Side-chain requirements of a minibinder against a Streptomyces Rv2525c-like protein

The surface covered by the binder comprised the edge of a β-strand, a neighbouring helical face and their flanking loops. It belonged to an Rv2525c-like glycoside hydrolase-like domain-containing protein from Streptomyces, and the 66-residue minibinder met it with a short strand and two helices. All structures and binding outcomes described here came from computation rather than experiment.

Target sequence: MGYRAVRSGLSERGRCALWARRCARDYVRKAGSPIYLNMESYDITDKACNDATLTYVRSFTKTLRNATYRGGLYGFSSSSAAAVGTATNKTDLPGNLWYALWDKKNTTTSDWPWKPTQYTGHSRGHQYMVNSKETRGGFTITVDRNAWDAPVAIIG

Starting binder sequence: GKLSLVLNLNASPKMAEMMIKMLEQMMKEIDQAKKDGASEEEIEEIIMMYFEQMQQTAEQFEEENQ

Folding the sequences together gives this model.
């Protein structure tokens, strides 16, 4: 019944969505879960790119809200996060902002670059360090570090 | 906690236009699936399939326009 006939024939190349859900809980996101758009950095003074980014971010957020998910943005404080953080038109902006600002400060408050009243309802994530080496048991890995005050996925 | 990060995209006007059109098509398919009684799981499947297609389209566009 319903929409599943076409989707249940998904290919064998490891893209079995139903299988992935049964095998990996992190792939199953319940309604209300945040889903973040990942935007690469750009020159914010390029008005065409900046305007296009905002339009795309609004479309992403609106589409996810229609599907009962919470749209978020991962972006650089020098580009897309700034575009969102300084936008005067609030229509369809993301509910959560995960801003990259590599200032090594584990906070979402004292280093927030925009108006202090924005995203105050547990809606901020701050990527404050990237490419940080961590050695554990003689093994070295590279990790990113975040200060996190935003919702996480609801897994079912 | 657990974070869901999708689409690793650049910020070109042409890229944005293509992605917006794919999002519009996704919304139409979701709306139809709701009318057909689709479950929450089925709707999530549609979303993830579109994000994968969008990522592949973006990668092909970048390769062809480098």
């Amino acid at each position: 019944m319903g929409y599943r006939a076409v989707r249940s024939g998904l290919s064998e190349r490891g893209r079995c969505a139903l299988w992935a859900r049964r095998c990996a809980r992190d792939y199953v996101r319940k309604a209300g879960s945040p889903i973040y758009l990942n935007m690469e950095s750009y020159d914010i003074t390029d008005k065409a790119c900046n305007d296009a980014t905002l339009t795309y971010v609004r479309s992403f957020t609106k589409t996810l809200r229609n599907a009962t998910y919470r749209g978020g943005l991962y972006g650089f404080s020098s580009s897309s996060a700034a575009a969102v953080g300084t936008a005067t038109n609030k229509t369809d902006l993301p509910g959560n902002l995960w801003y990259a600002l590599w200032d090594k400060k584990n906070t979402t408050t004292s280093d927030w670059p925009w108006k202090p009243t924005q995203y105050t309802g547990h809606s901020r994530g701050h990527q404050y360090m990237v490419n940080s080496k961590e050695t554990r048991g003689g093994f070295t890995i590279t990790v990113d570090r975040n200060a996190w005050d935003a919702p996480v996925a609801i897994i079912g | 906690g657990k974070l869901s990060l999708v689409l690793n995209l650049n910020a070109s006007p042409k890229m944005a236009e293509m992605m917006i059109k794919m999002l519009e098509q996704m919304m139409k398919e979701i709306d139809q699936a709701k009318k057909d009684g689709a479950s929450e799981e089925e709707i999530e499947e549609i979303i993830m399939m579109y994000f994968e297609q969008m990522q592949q389209t973006a990668e092909q566009f970048e390769e062809e326009n480098q």

Each mutant was made from, and compared with, the best binder so far, termed the parent sequence.

For the I20S mutant, we expected weaker binding than for the parent sequence. In the binder's first helix, I20 had rested against target T55, Y56 and S59, which serine scarcely reached. The small polar side chain probably left this patch poorly covered.

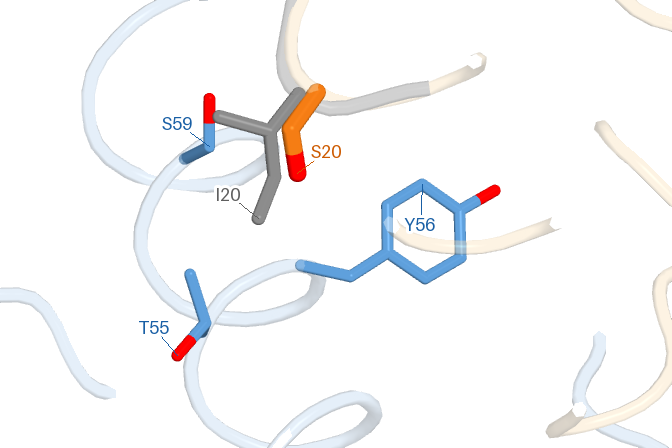
I20S beside target T55, Y56 and S59, with the old side chain gray, the new one orange and target residues blue. Dashes in these pictures mark polar contacts in a single prediction; the text goes by what most predictions agree on, which may be fewer bonds.

L7Y with M26N appeared to impair predicted binding severely. L7 on the binder strand had contacted target L37 and F60, while M26 in the first helix had met target T63. Both mutations added polarity, but the mutant could not be placed reliably, and this pair alone did not separate their effects.

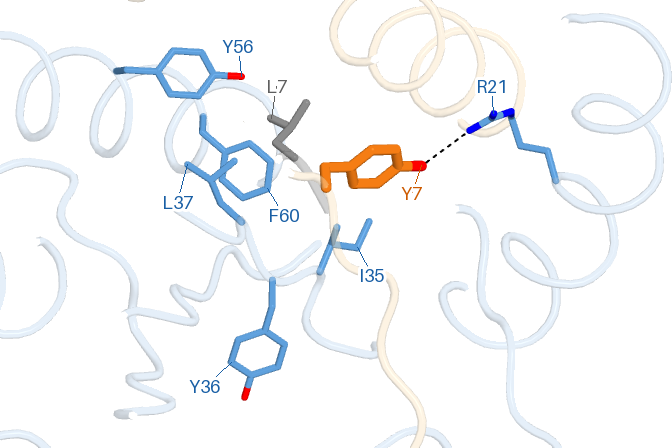
L7Y among target residues including L37, Y56 and F60.

Our calculations indicated that I46F strongly disfavored complex formation. I46, in the binder's second helix, had only grazed target Y3, and no dependable binding mode emerged for phenylalanine. So marginal a contact did not explain the loss.

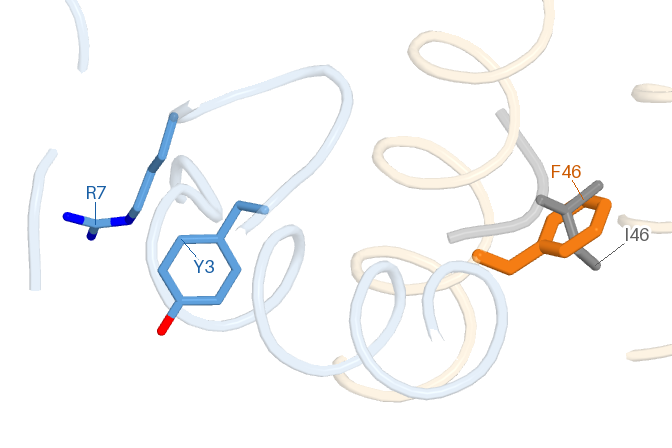
I46F near target Y3 and R7.

The predicted consequence of L9A with F51L was strengthened binding. On the binder strand, alanine kept the backbone hydrogen bonds to target N38 and E40 and the contact with Y56, and now also met L37 and M39. In the second helix, position 51 exchanged target F60 and L64 for I35. The binder shifted, perhaps because smaller side chains let it settle more comfortably, though neither mutation could be credited alone. Both were carried forward.

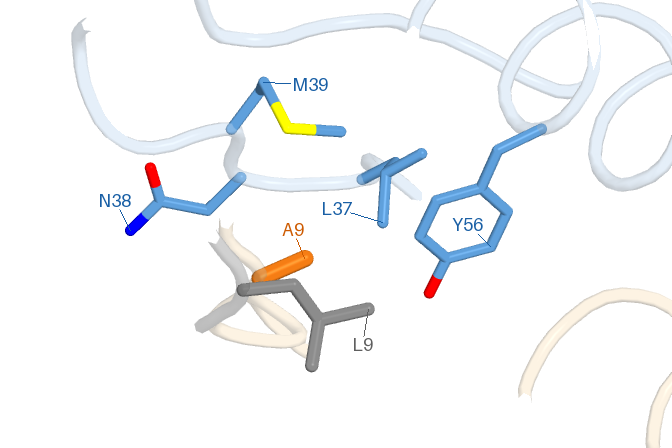
L9A beside target L37, N38, M39 and Y56.

For A58F, binding was expected to be stronger than that of the new parent sequence. This second-helix alanine had made no lasting target contact, and phenylalanine only brushed target E40. The benefit may have been indirect, since the binder moved and its I47 gained contact with target A67. The mutation was retained.

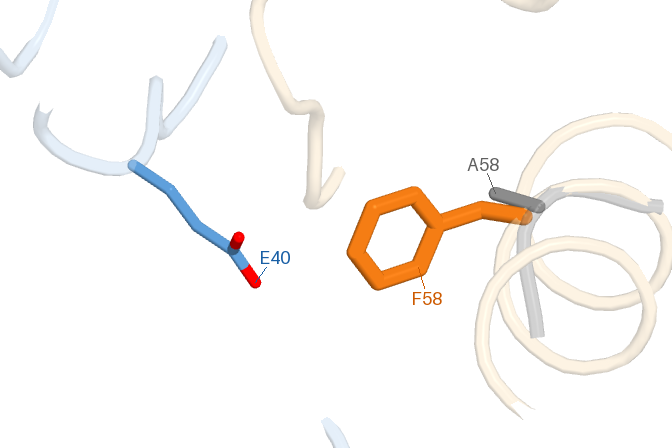
A58F near target E40, with the old binder superimposed on the new pose.

A11P appeared to have little effect on modelled binding and was not kept. Proline in this binder loop added target M39 to the existing Y42 and C49 contacts, but binder N8 lost its hydrogen bond to target N38, possibly cancelling the gain.

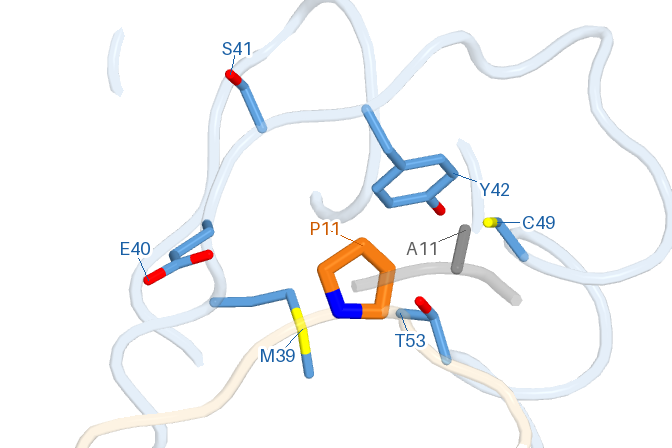
A11P among target residues including M39, Y42 and C49.

According to our calculations, S12W with M19L strongly disfavored association. Binder loop residue S12 had hardly reached target A52, whereas tryptophan lay against M39, C49 and Y56 and hydrogen-bonded to T53. Position 19 in the first helix still met target Y56. However, the binder shifted and lost contacts made by its V6, A9 and L51, suggesting that the new packing came at the expense of the old.

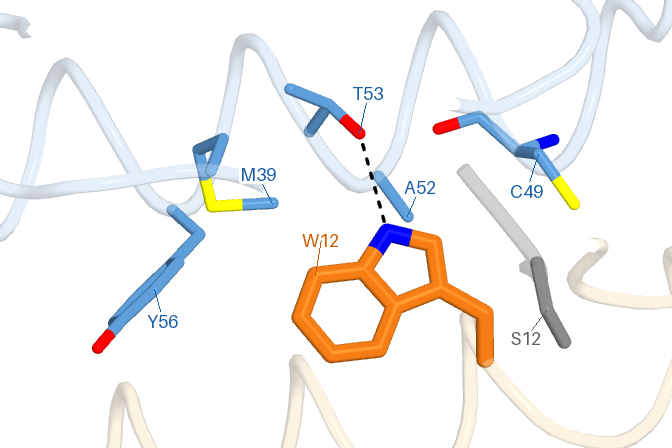
S12W beside target M39, C49, A52, T53 and Y56.

The computed consequence of E52M was preserved binding. Methionine reached target A20 from a second-helix position that had lacked a steady partner, and binder E45 gained a salt bridge to target R25. These additions apparently mattered little, and the parent sequence stood.

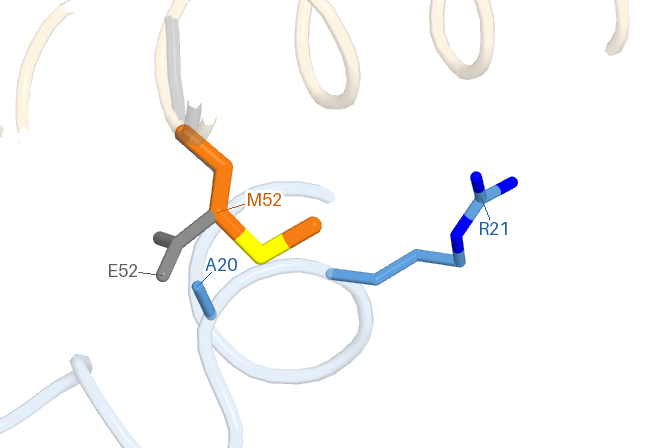
E52M near target A20 and R21, with the old binder superimposed on the new pose.

For the mutant combining L7I and S12P, we expected weaker binding. Isoleucine maintained the strand's backbone hydrogen bonds to target Y36 and N38 and its contact with L37, but lost F60. Proline traded a glancing contact with target A52 for one with C49. The shorter reach of β-branched isoleucine was a plausible cause, although it was not tested alone.

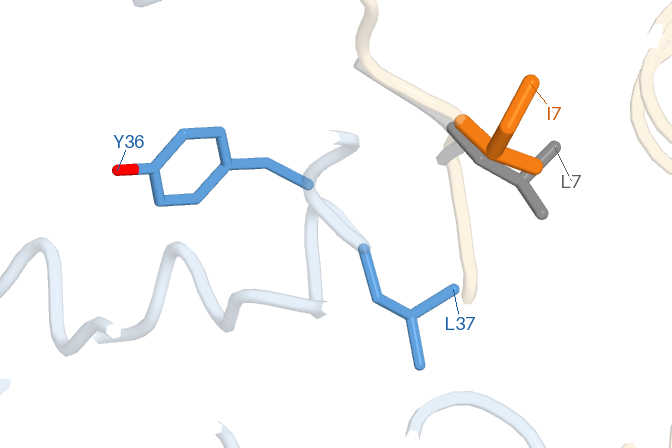
L7I beside target Y36 and L37, with the old binder superimposed on the new pose.

L7F with A11Y appeared to impair computed binding greatly. Phenylalanine lost target F60 and the backbone hydrogen bond to Y36, while tyrosine left target Y42 and C49 for M39. Binder A9 also lost its backbone bond to target E40. Together, the two rings seemed to disturb the pairing between the strands.

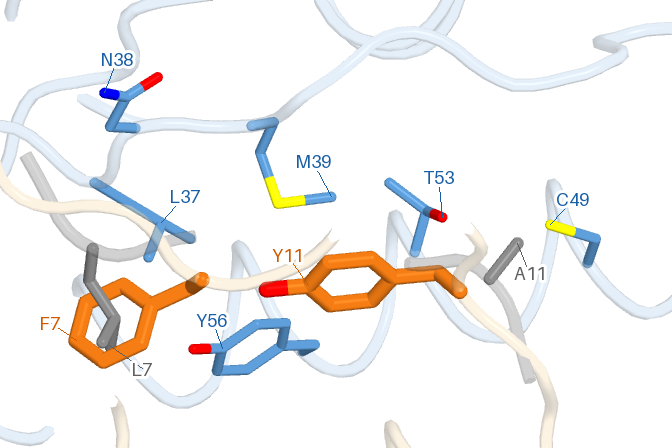
A11Y and L7F near target residues including L37, N38 and M39, with the old binder superimposed on the new pose.

Our calculations indicated that L23F with E62S heavily disfavored the complex. Phenylalanine in the first helix met the same target residues as leucine (Y56, S59, F60 and T63), and serine in the second removed a negative charge close to target E40. Yet the binder moved, and its M54 lost target Y56. Crowding by the ring may have outweighed any relief of repulsion, but the effects were not separated.

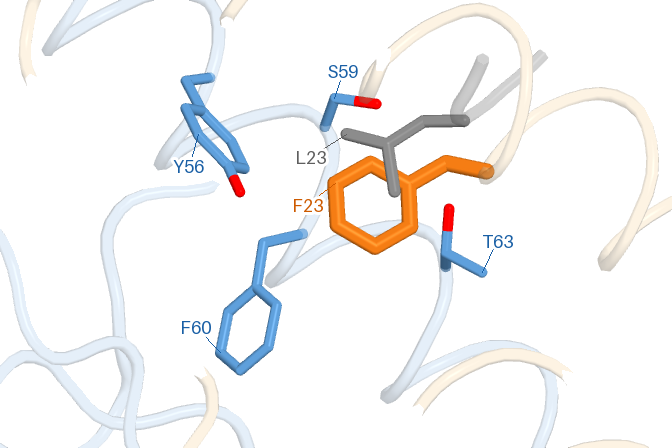
L23F against target Y56, S59, F60 and T63.

The predicted result of E44Q was essentially unchanged binding. Glutamate in the second helix had lain against target R29; glutamine added V28, Y69 and a hydrogen bond to the R29 backbone. Binder E45 gained salt bridges to target R25 and R29, while binder D31 lost its bond to target N66. The changes may have balanced out, and the mutation was not adopted.

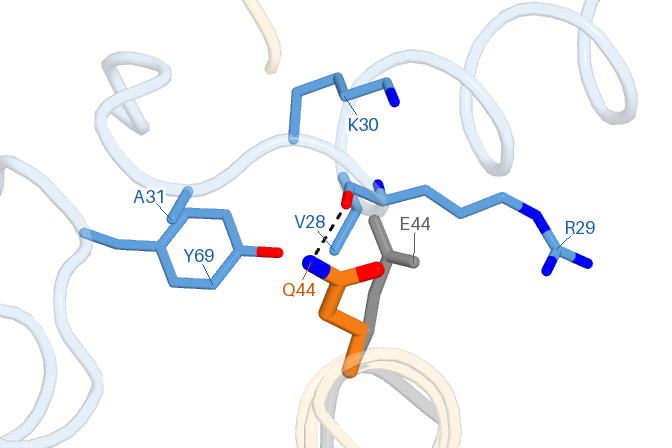
E44Q near target residues including V28, R29 and Y69, with the old binder superimposed on the new pose.

For M26Q, we expected far weaker binding than for the parent sequence. Methionine had packed against target T63, and the mutant gave no trustworthy complex. Because glutamine is similar in length, the loss pointed to a need for nonpolar character, either at the interface or within the binder's fold.

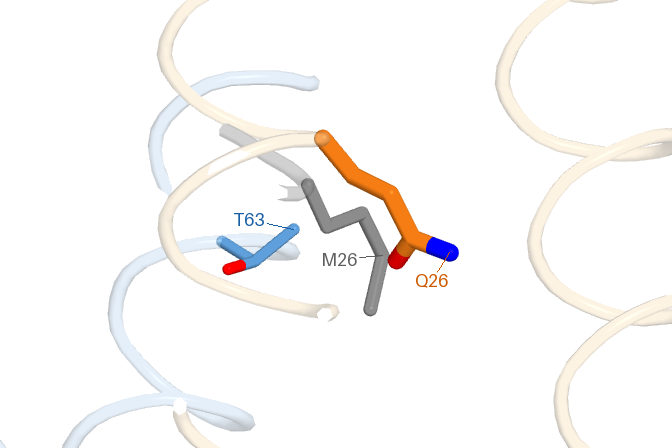
M26Q beside target T63.

A11G with M54R appeared to reduce predicted binding sharply. Binder A11 had contacted target Y42 and C49, and M54 in the second helix had met target Y56. Glycine could have loosened the loop, or arginine could have brought charge into a nonpolar region, but without a reliable structure both remained conjecture.

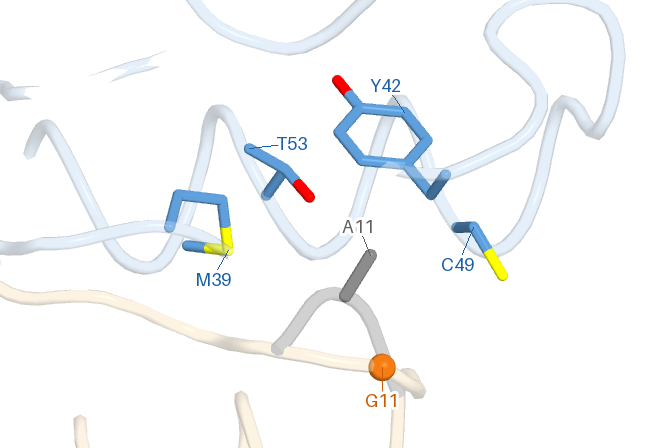
A11G near target M39, Y42, C49 and T53, with the mutant superimposed on the earlier pose.

In our calculations, A16M with L51D strongly disfavored complex formation. A16 in the first helix had sat against target A52 and Y56, and binder L51 against target I35. The mutant's placement was uncertain. Added bulk at the former site and a buried carboxylate at the latter were both possible causes.

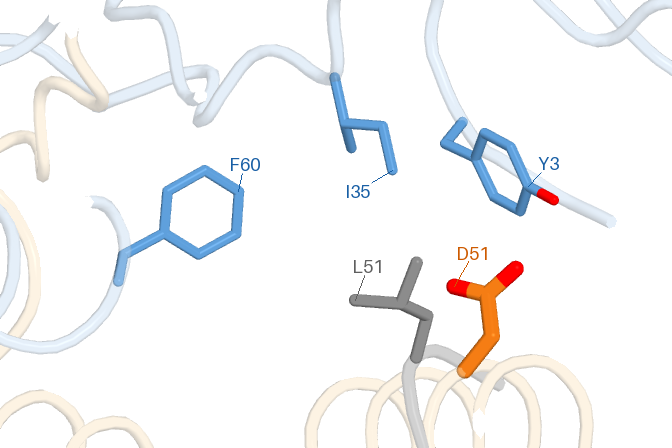
L51D near target Y3, I35 and F60, with the mutant superimposed on the earlier pose.

The modelled consequence of M26N alone was greatly weakened binding. Replacing the methionine beside target T63 with an amide again left no credible complex. This agreed with M26Q and suggested that M26N could have sufficed for the earlier loss alongside L7Y.

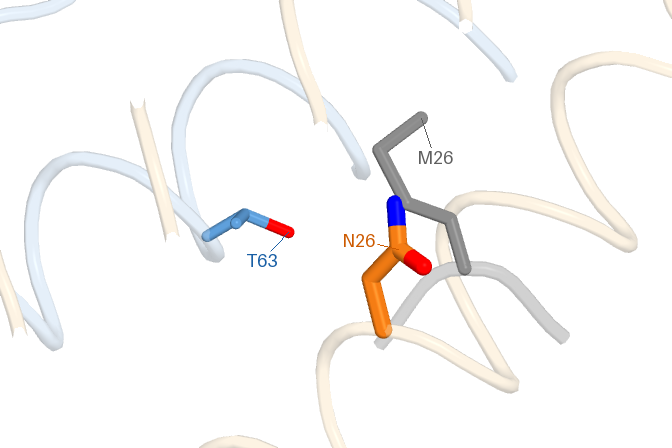
M26N beside target T63.

For L3F with I47V, we expected stronger binding than for the parent sequence. L3, in the binder's N-terminal loop, had no persistent partner in the parent, whereas phenylalanine reached target V6 and Y27. Valine in the second helix kept target Y69 but gave up A67, and binder K34, E44 and M48 gained contacts with target N66, K30 and Y69, respectively. The new aromatic packing may have helped, though its share was unresolved. Both mutations were kept.

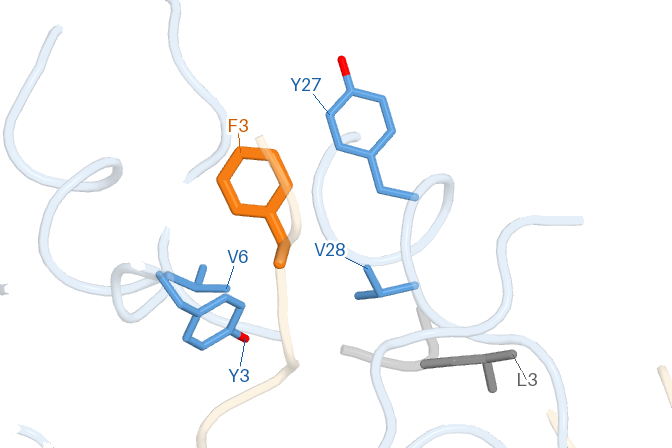
L3F near target Y3, V6, Y27 and V28, with the old binder superimposed on the new pose.

D31N appeared to leave predicted binding about the same and was not retained. Aspartate and asparagine at this first-helix position both hydrogen-bonded to target N66, so the charge seemed dispensable.

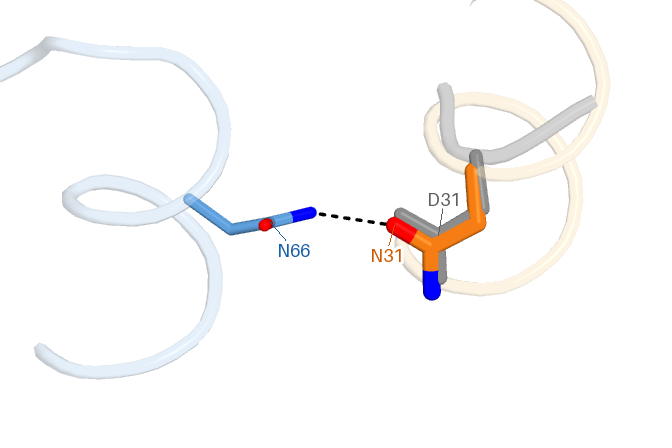
D31N beside target N66.

The best design overall carried L3F, L9A, I47V, F51L and A58F. Its interface was modelled with confidence, and it was predicted to bind far better than the starting binder.

Final binder sequence: GKFSLVLNANASPKMAEMMIKMLEQMMKEIDQAKKDGASEEEIEEIVMMYLEQMQQTFEQFEEENQ

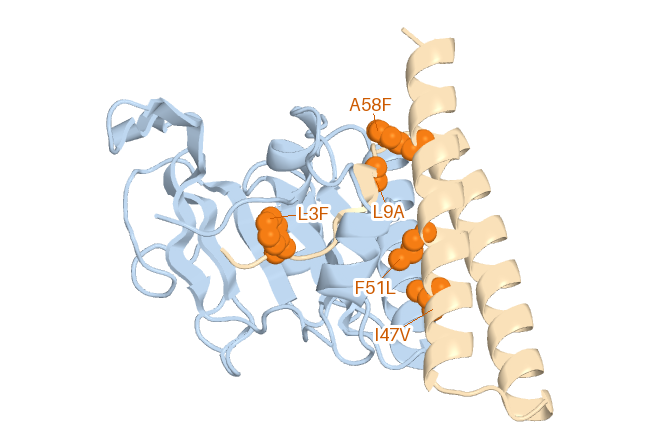
The final complex, with the target pale blue, the binder pale orange and side chains that differ from the start as orange spheres.

Taken together, the predictions favored a binder strand paired with the backbone of target Y36, N38 and E40, with leucine at position 7 reaching target L37 and F60. Along the target helix from T55 to T63, they favored the nonpolar, nonaromatic binder residues I20, L23 and M26, with single mutants supporting positions 20 and 26. The smaller A9 and L51 were favored as a pair, as were F3 and V47, while F58 helped despite little direct contact.

The predictions argued against polar replacements at binder positions 20 and 26 and phenylalanine at 46. Less certainly, because the evidence came from paired mutations, they discouraged aromatic rings at 7, 11, 12 and 23 and charges at 51 and 54. Extra contacts from positions 44 and 52 brought no clear predicted gain; preserving the strand pairing and the nonpolar packing beside it appeared to matter more.